The target is a YhbY family putative RNA-binding protein from Bacillota: MLTNKQKKYLRSEAHSLNPIFQIGKDGTSTKQINSINDALKVKELIKVKLLGTCPQSINEVSIDICSKTRAEVVHIIGHTIILYKQSEKRIYKLP

The starting binder is a nanobody (VHH), numbered sequentially along its chain: DVQLQASGGGSVQAGGSLRLSCVASQNISTMDVRGWYRQVPGSQRERVALIGSDLIYQAGSVEGRFTISRDNAKNSIYLQMNNLKPEDSAVYYCRADVRRVYWGQGTQVTVSS

Structure prediction before any mutation:
């Protein structure tokens, strides 16, 4: 749904953000995904990091999160996923 | 409700190929996840491959041999299965995660040595 221009804008906005979620040995549990979804409603743009103990690949984690939260992947770099979900507040002005 | 129709199963000898198809009764958003799972009697369904918006996942056991793809114009996903092995024998189910989980009826794949 995001265009390449919108992803580029959001990547720029995410540059200074720190990951606020770490996915470890339990993977994408229901509680973890619910917490991620709650954060997306407030912040719209977040980073999620996979720890070395995570049994899932970054693609699998990204697909699971997006499936259940309806967020979109902005970018994946290293072990970090940048996620975006528009909220009613419209915090980010997408180009 | 979404209905999923799986097809393309059959019997082949080891080393052979099959292509599974799954047709949805209505358009599914590219943001919705679709995939293939398989089940041997007495075991849980295992995830084989997933396709999301821009990402694909494949289980390690099928990496390099199976390829998931989609055709949005036909509301379909596919699983190309190459170099089939007897351990790939199972019922293959397609799945769609829209607002809820939908499963196809399954298609049997049997690989003989």
């Amino acid at each position: 749904m995001l265009t390449n221009k919108q992803k580029k804008y959001l990547r720029s906005e995410a540059h200074s953000l720190n990951p606020i979620f770490q996915i470890g040995k339990d993977g994408t549990s229901t509680k973890q995904i619910n917490s991620i979804n709650d954060a997306l409603k407030v912040k719209e743009l977040i980073k999620v990091k996979l720890l070395g103990t995570c049994p899932q690949s970054i693609n699998e984690v990204s697909i699971d999160i997006c499936s259940k939260t309806r967020a979109e992947v902005v970018h994946i770099i290293g072990h970090t996923i940048i996620l975006y979900k528009q909220s009613e507040k419209r915090i980010y002005k997408l180009p | 409700d979404v209905q999923l129709q799986a097809s393309g199963g059959g019997s082949v000898q080891a080393g052979g190929s099959l292509r599974l198809s799954c047709v949805a009764s209505q358009n599914i958003s590219t943001m919705d996840v679709r995939g293939w799972y398989r089940q041997v009697p007495g075991s849980q369904r295992e995830r084989v491959a997933l396709i999301g918006s821009d990402l694909i996942y494949q289980a390690g056991s099928v990496e390099g041999r199976f390829t998931i793809s989609r055709d949005n114009a036909k509301n379909s996903i596919y699983l190309q299965m190459n170099n089939l092995k007897p351990e790939d024998s199972a019922v293959y189910y397609c799945r769609a995660d829209v607002r809820r989980v939908y499963w196809g009826q399954g298609t049997q794949v049997t690989v003989s040595s």

The site centres on a target helix carrying Asn59, Glu60, Ile63, Asp64, Ser67 and Lys68. Nearby on the target lie Met1, Lys7, the loop residues Ser57 and Arg70, and the strand residues Glu72 and Ile76. The nanobody approaches mainly through its CDR1 and CDR2 loops, while its framework Arg47 forms salt bridges with target Glu60 and Asp64.

All structures and affinity outcomes here are computed predictions, with no measurements behind them. Each round edits the binder and compares it with the reference, the best design up to that point.

## Round 1

What happens when aspartate 32 in CDR1 is changed to tyrosine?

Predicted affinity falls. Asp32 forms a salt bridge with target Arg70, whereas the tyrosine variant has no reliable modelled pose. Losing the negative charge opposite that arginine is a likely cause. The starting design remains the reference.

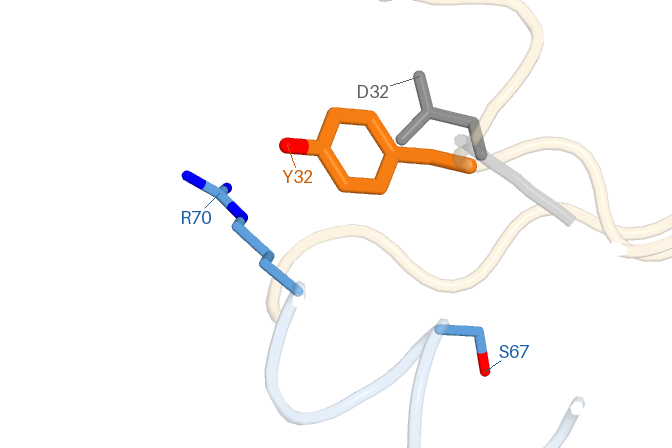
Aspartate 32 to tyrosine near target Ser67 and Arg70, with the old side chain gray, the new one orange and target residues blue. These views use one predicted model apiece and draw its polar contacts as dashes; the description keeps to bonds found in a majority of the models.

## Round 2

How does the design respond to tyrosine 57 to threonine, in CDR2?

The predicted effect is strongly negative. Tyr57 rests against target Glu60, and with threonine the complex cannot be modelled with confidence. A short side chain probably cannot cover the surface that the ring does. The edit is dropped.

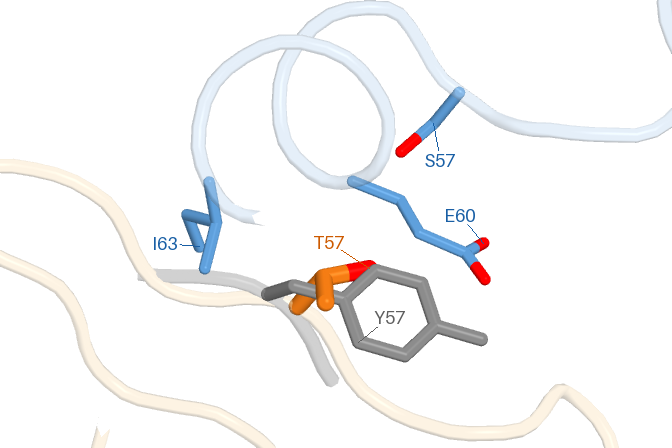
Tyrosine 57 to threonine, with target Ser57, Glu60 and Ile63.

## Round 3

What about tyrosine 57 to tryptophan?

This edit is expected to enhance affinity. Trp57 still lies against target Glu60 and also forms a hydrogen bond to it. A broad ring with an NH donor plausibly suits glutamate, which offers both a short carbon chain and a hydrogen bond acceptor. This variant becomes the reference.

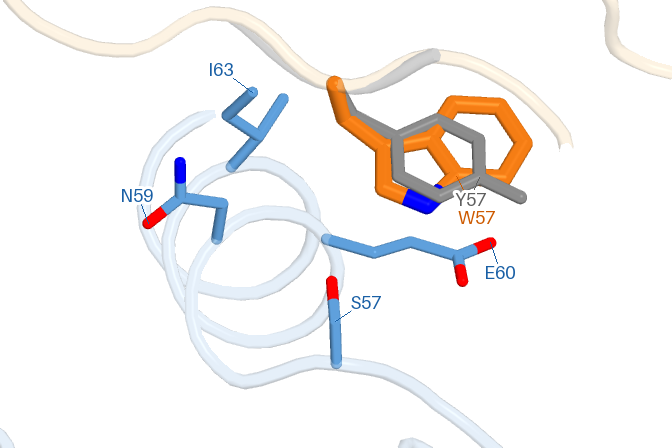
Tyrosine 57 to tryptophan, with target Ser57, Asn59, Glu60 and Ile63.

## Round 4

What follows from leucine 50 to phenylalanine together with leucine 55 to tryptophan, both in CDR2?

Predicted affinity drops sharply. Both leucines touch target Ile63, and Leu55 also reaches target Asn59 and Ile76. The variant has no dependable pose. Rigid rings may crowd this patch, although neither edit can be singled out. Both leucines stay.

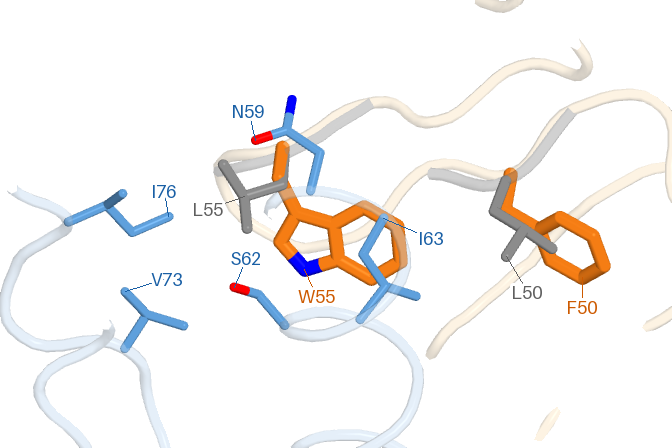
Leucine 50 to phenylalanine and leucine 55 to tryptophan, laid onto the earlier pose beside target Asn59, Ile63 and Ile76.

## Round 5

In CDR1, what is the effect of threonine 30 to isoleucine with methionine 31 to arginine?

Predicted affinity rises. Thr30 only grazes target Met1, and Ile30 has no lasting contact. Arg31 keeps the methionine's contact with target Met1 but not with Glu72. Binder Arg34 now meets target Ser67, while binder Val33 and Asp97 lose contacts with the helix. These changes do not explain the gain. Both edits enter the reference.

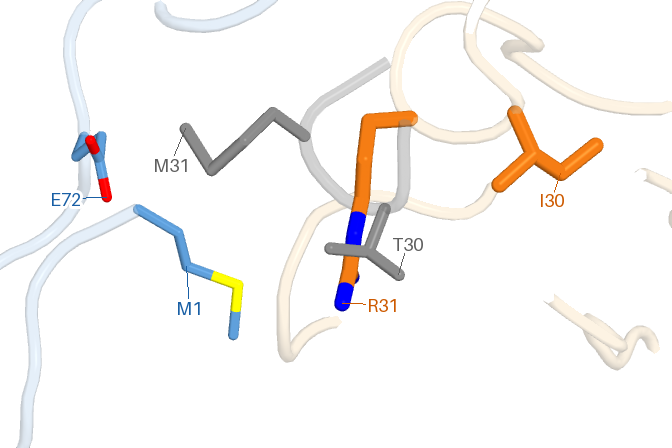
Threonine 30 to isoleucine and methionine 31 to arginine, with target Met1 and Glu72.

## Round 6

How do arginine 34 to proline in CDR1 and isoleucine 51 to valine in CDR2 fare together?

The pair is expected to reduce affinity. Pro34 touches target Ser67 as the arginine does, and position 51 stays at the fringe of target Ile63. Binder Asp97 gains contacts with target Ser67 and Lys68, but binder Arg47 comes near that same positive lysine. Repulsion or a proline-constrained backbone may contribute, though the contacts give no clear answer. Neither edit is kept.

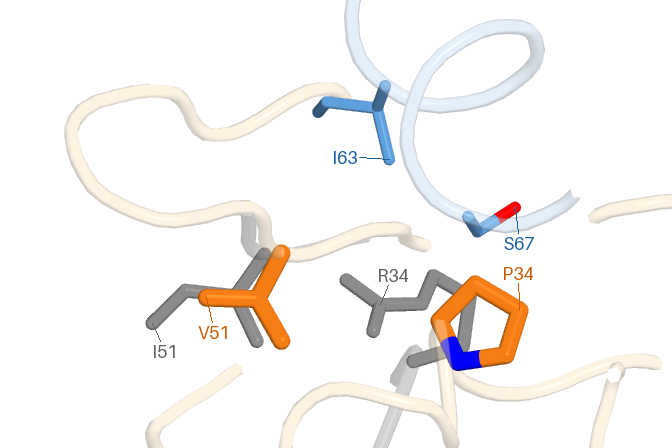
Arginine 34 to proline and isoleucine 51 to valine, with target Ile63 and Ser67.

## Round 7

What comes of arginine 34 to lysine plus leucine 50 to glutamate?

Predicted affinity decreases steeply. Lys34 loses the contact with target Ser67, and Glu50 only brushes target Ile63. Binder Arg31 gains a salt bridge to target Glu72, but binder Arg47 loses its bridge to Asp64. A carboxylate probably suits this hydrophobic spot on an acidic helix poorly, though the lysine may share responsibility. The reference is unchanged.

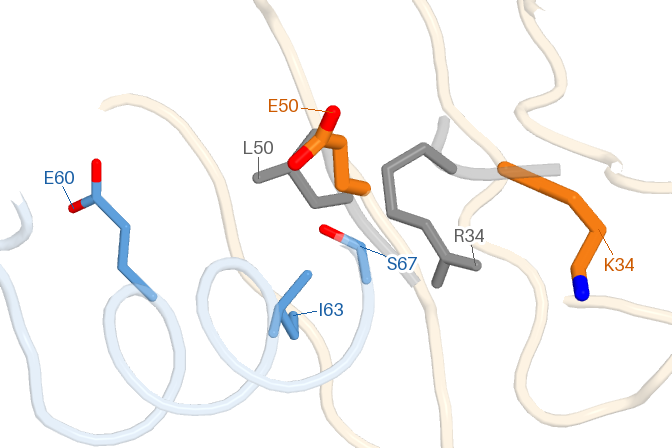
Arginine 34 to lysine and leucine 50 to glutamate, with target Glu60, Ile63 and Ser67.

## Round 8

What if aspartate 32 to serine, arginine 34 to tyrosine and isoleucine 56 to glycine are combined?

The predicted effect is heavily negative. In the reference, these positions supply the salt bridge to target Arg70, a contact with Ser67 and a backbone hydrogen bond to Asn59. The variant cannot be placed reliably. Serine removes a charge and glycine may loosen CDR2, but their effects cannot be separated from the tyrosine's. All are discarded.

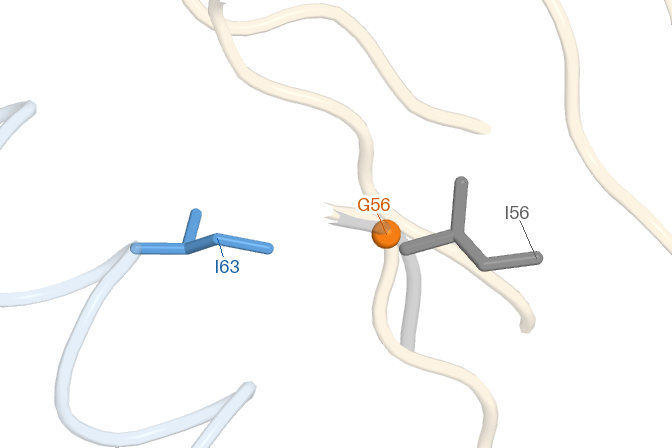
Isoleucine 56 to glycine, with target Ile63.

## Round 9

Within CDR2, how does aspartate 54 to methionine with leucine 55 to isoleucine turn out?

Predicted affinity falls a long way. Asp54 pairs with target Lys7, and Leu55 sits against target Asn59, Ile63 and Ile76. No trustworthy pose emerges after the edits. Methionine cannot form the salt bridge, and isoleucine branches closer to the backbone than leucine, so either could disturb the fit. The reference stands.

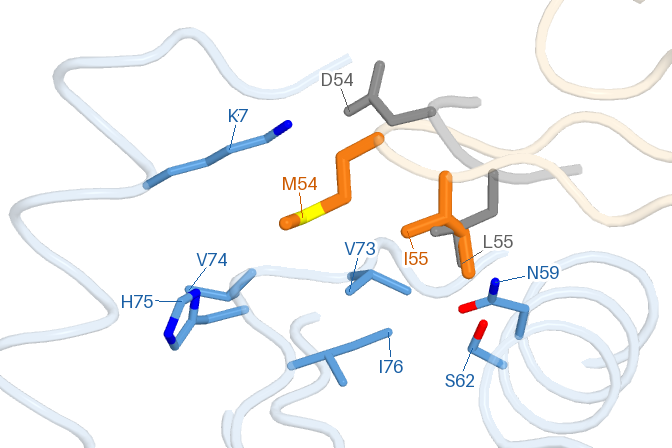
Aspartate 54 to methionine and leucine 55 to isoleucine, with target residues including Lys7, Asn59 and Ile76.

## Round 10

What do aspartate 32 to glutamate, leucine 50 to alanine and leucine 55 to valine do together?

They are expected to reduce affinity greatly. The pose shifts, and Glu32 fails to hold target Arg70 despite keeping the charge. Ala50 and Val55 still touch target Ile63, but Val55 meets target Ser62 and no longer reaches Ile76. Side-chain length may matter as much as chemical class here. None of the edits is retained.

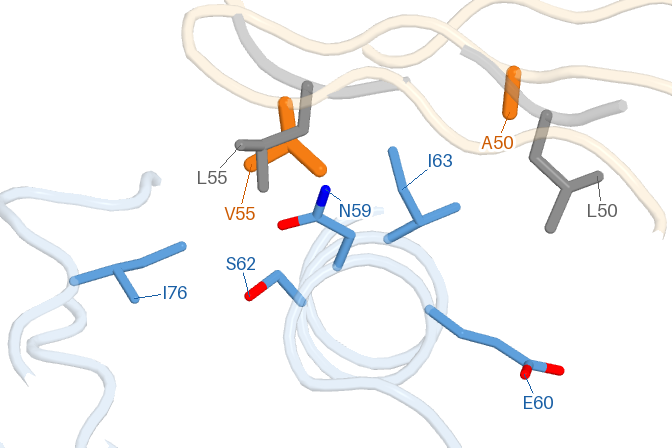
Leucine 50 to alanine and leucine 55 to valine, with target Asn59, Ser62, Ile63 and Ile76.

## Round 11

What results from glycine 52 to leucine in CDR2 and aspartate 97 to glutamate in CDR3?

Predicted affinity increases. Gly52 hardly reaches target Ile63, whereas Leu52 nestles against Ile63, Cys66 and Ser67. Asp97 only skims target Ser67 and Arg70, while the longer Glu97 forms a salt bridge with Lys68. CDR1 gains contacts with target Met1, Arg70 and Glu72, although the bridge from binder Asp54 to target Lys7 is among the contacts lost. Both the filled space and the new charge pair plausibly help, and both edits join the reference.

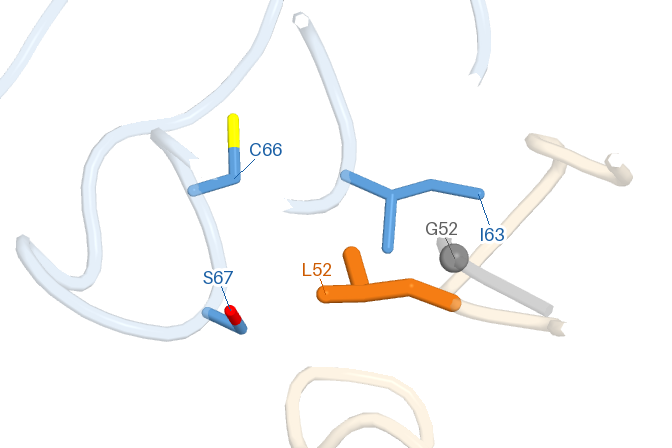
Glycine 52 to leucine, with target Ile63, Cys66 and Ser67.

## Round 12

How does the binder fare with aspartate 32 to threonine and, in CDR2, serine 53 to isoleucine?

The predicted effect is negative. Ile53 makes fuller contact with target Met1 than serine does, but Thr32 gives up the salt bridge to target Arg70 and finds no stable partner. The lost bridge is the likelier cause, given round 1. The pair is set aside.

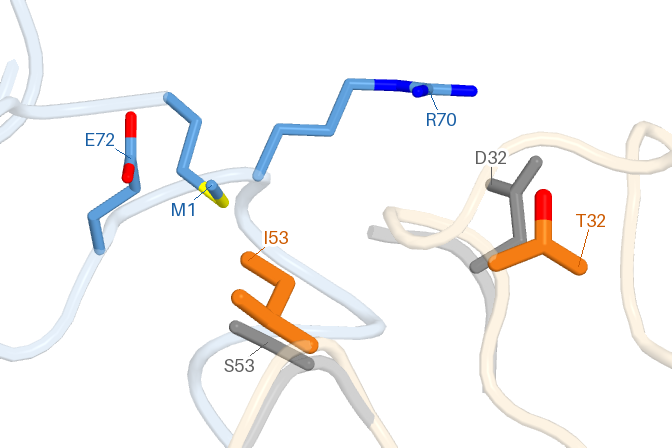
Aspartate 32 to threonine and serine 53 to isoleucine, with target Met1, Arg70 and Glu72.

## Round 13

What does arginine 31 to glycine do on its own?

Predicted affinity plunges. Arg31 lies against target Met1 and Glu72 and hydrogen bonds with target Arg70, both through its own backbone and to the target's, despite their like charges. Gly31 maintains none of this, and binder Leu52 and Leu55 each lose a helix contact. Glycine may leave the loop too flexible to stay seated. Arg31 remains.

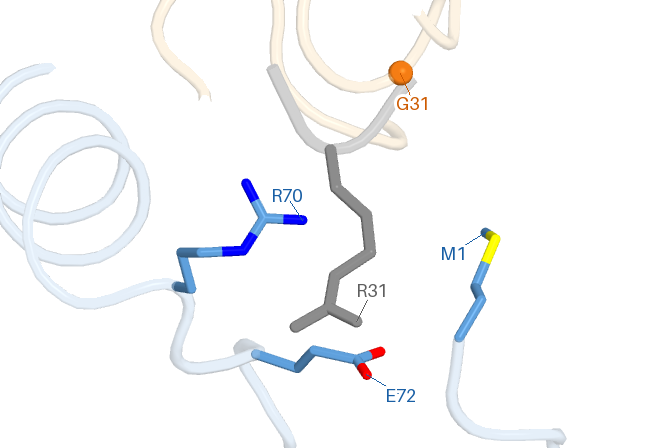
Arginine 31 to glycine, with target Met1, Arg70 and Glu72.

## Round 14

And arginine 31 to glutamine?

Predicted affinity is essentially unchanged. Gln31 keeps only its backbone hydrogen bond to target Arg70, and binder Trp57 gains a hydrogen bond to target Ser57. Set beside glycine, this suggests that a well-placed backbone matters more here than a positive charge. The reference keeps arginine.

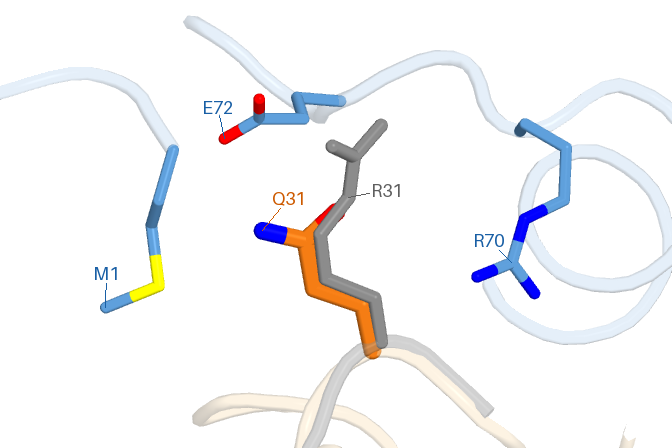
Arginine 31 to glutamine, with target Met1, Arg70 and Glu72.

## Round 15

What is the outcome of serine 53 to methionine and isoleucine 56 to leucine in CDR2, with arginine 99 to glycine in CDR3?

The set is expected to enhance affinity. Ser53 scarcely meets target Met1, but the long, flexible Met53 lies against both Met1 and Glu72. Leu56 preserves the backbone hydrogen bond to target Asn59, and neither residue at 99 holds a contact. Binder Asp54 regains target Lys7, and binder Arg95 is no longer near the like charge of target Lys68, though binder Arg31 sheds some contacts. No single edit can take the credit, and all pass into the reference.

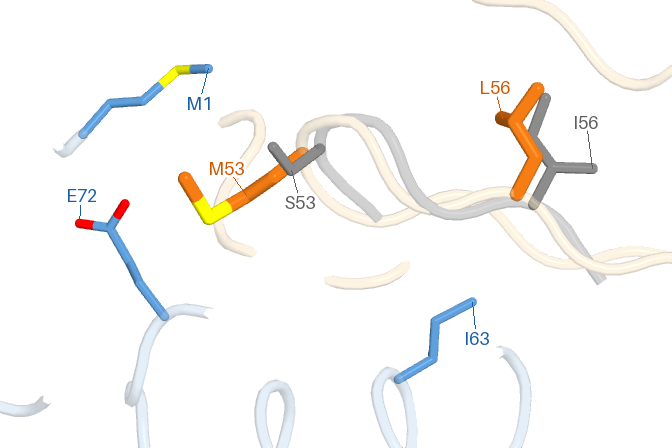
Serine 53 to methionine and isoleucine 56 to leucine, with target Met1, Ile63 and Glu72.

## Round 16

What happens with aspartate 32 to proline?

Predicted affinity decreases markedly. Pro32 loses the salt bridge to target Arg70. Binder Arg31 trades its own backbone hydrogen bond for one to the backbone of Arg70, and binder Asp54 loses target Lys7. Proline probably distorts the loop as well as removing the charge. Asp32 stays.

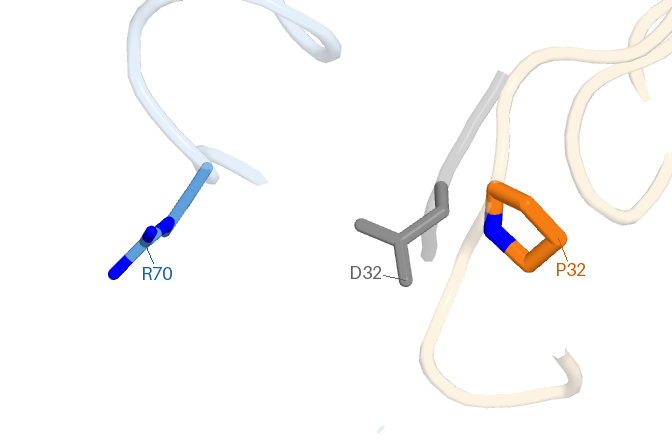
Aspartate 32 to proline, with target Arg70.

## Round 17

How does arginine 31 to serine work out alongside tryptophan 57 to aspartate?

The predicted effect is severely negative. Ser31 keeps the backbone hydrogen bond to target Arg70 but lacks the salt bridge that Arg31 now makes with target Glu72. Asp57 loses the hydrogen bond to target Ser57 and puts a negative charge against Glu60. Bridges to target Asp64 and Lys68 also vanish. Repulsion and the missing ring are plausible causes, though serine may contribute. The reference holds.

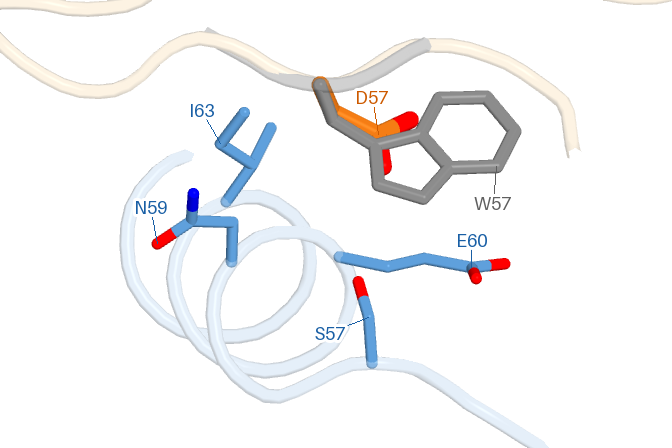
Tryptophan 57 to aspartate, with target Ser57, Asn59, Glu60 and Ile63.

## Round 18

What about arginine 31 to leucine with valine 33 to glutamate, both in CDR1?

Predicted affinity falls substantially. Leu31 retains the backbone hydrogen bond to target Arg70 but cannot form the bridge to Glu72. Val33 touches target Ser67, and Glu33 adds a hydrogen bond there and a contact with Ile63, yet sits near the negative target Asp64. Binder Arg95 also approaches target Lys68. These like charges and the lost bridge may outweigh the added contacts. Neither edit is adopted.

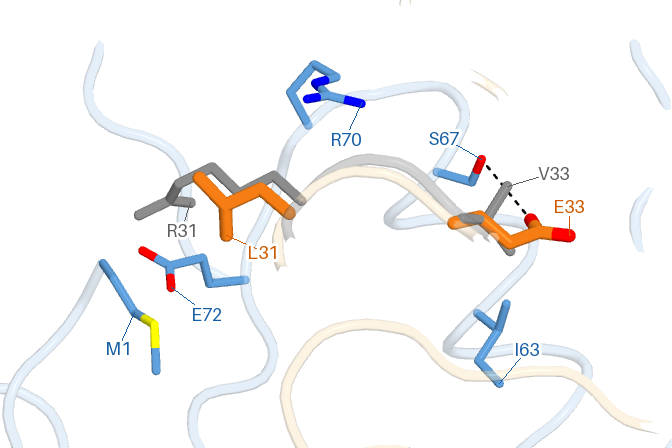
Arginine 31 to leucine and valine 33 to glutamate, with target Met1, Ile63, Ser67, Arg70 and Glu72.

## The overall best design

The best design is the reference from round 15: DVQLQASGGGSVQAGGSLRLSCVASQNISIRDVRGWYRQVPGSQRERVALILMDLLWQAGSVEGRFTISRDNAKNSIYLQMNNLKPEDSAVYYCRAEVGRVYWGQGTQVTVSS

It carries Ile30, Arg31, Leu52, Met53, Leu56, Trp57, Glu97 and Gly99. Its interface is modelled with confidence, and its predicted affinity is far above that of the starting design.

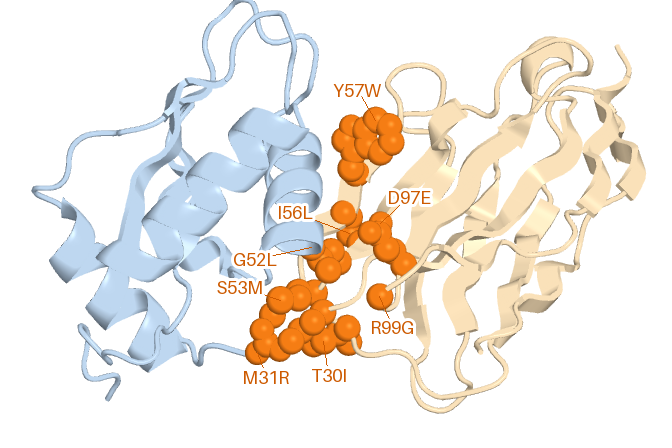
The final complex, with the target pale blue, the binder pale orange and the side chains that differ from the start as orange spheres.

## What this target wants

The predictions favor a hydrophobic centre around target Ile63, supplied by leucines at binder positions 50, 52 and 55, with Val33 against target Ser67 and Met53 against target Met1 and Glu72. Position 57 does best with a large aromatic beside target Glu60, tryptophan above tyrosine. Binder positions 31 and 56 contribute backbone hydrogen bonds to target Arg70 and Asn59, and arginine and glutamine serve about equally at 31 where they are compared.

Around that centre, the predictions favor matched charges: binder Asp32 with target Arg70, Arg47 with Glu60 and Asp64, Asp54 with Lys7, and Glu97 with Lys68. Asp32 has the strongest support, since every variant that replaces it has lower predicted affinity.

The predictions disfavor glycine at 31, proline at 32 and threonine at 57. With less certainty, because these edits come in combinations, they also argue against reshaping Leu50 and Leu55, or placing acidic side chains at 33, 50 or 57, near the target's Glu60 and Asp64.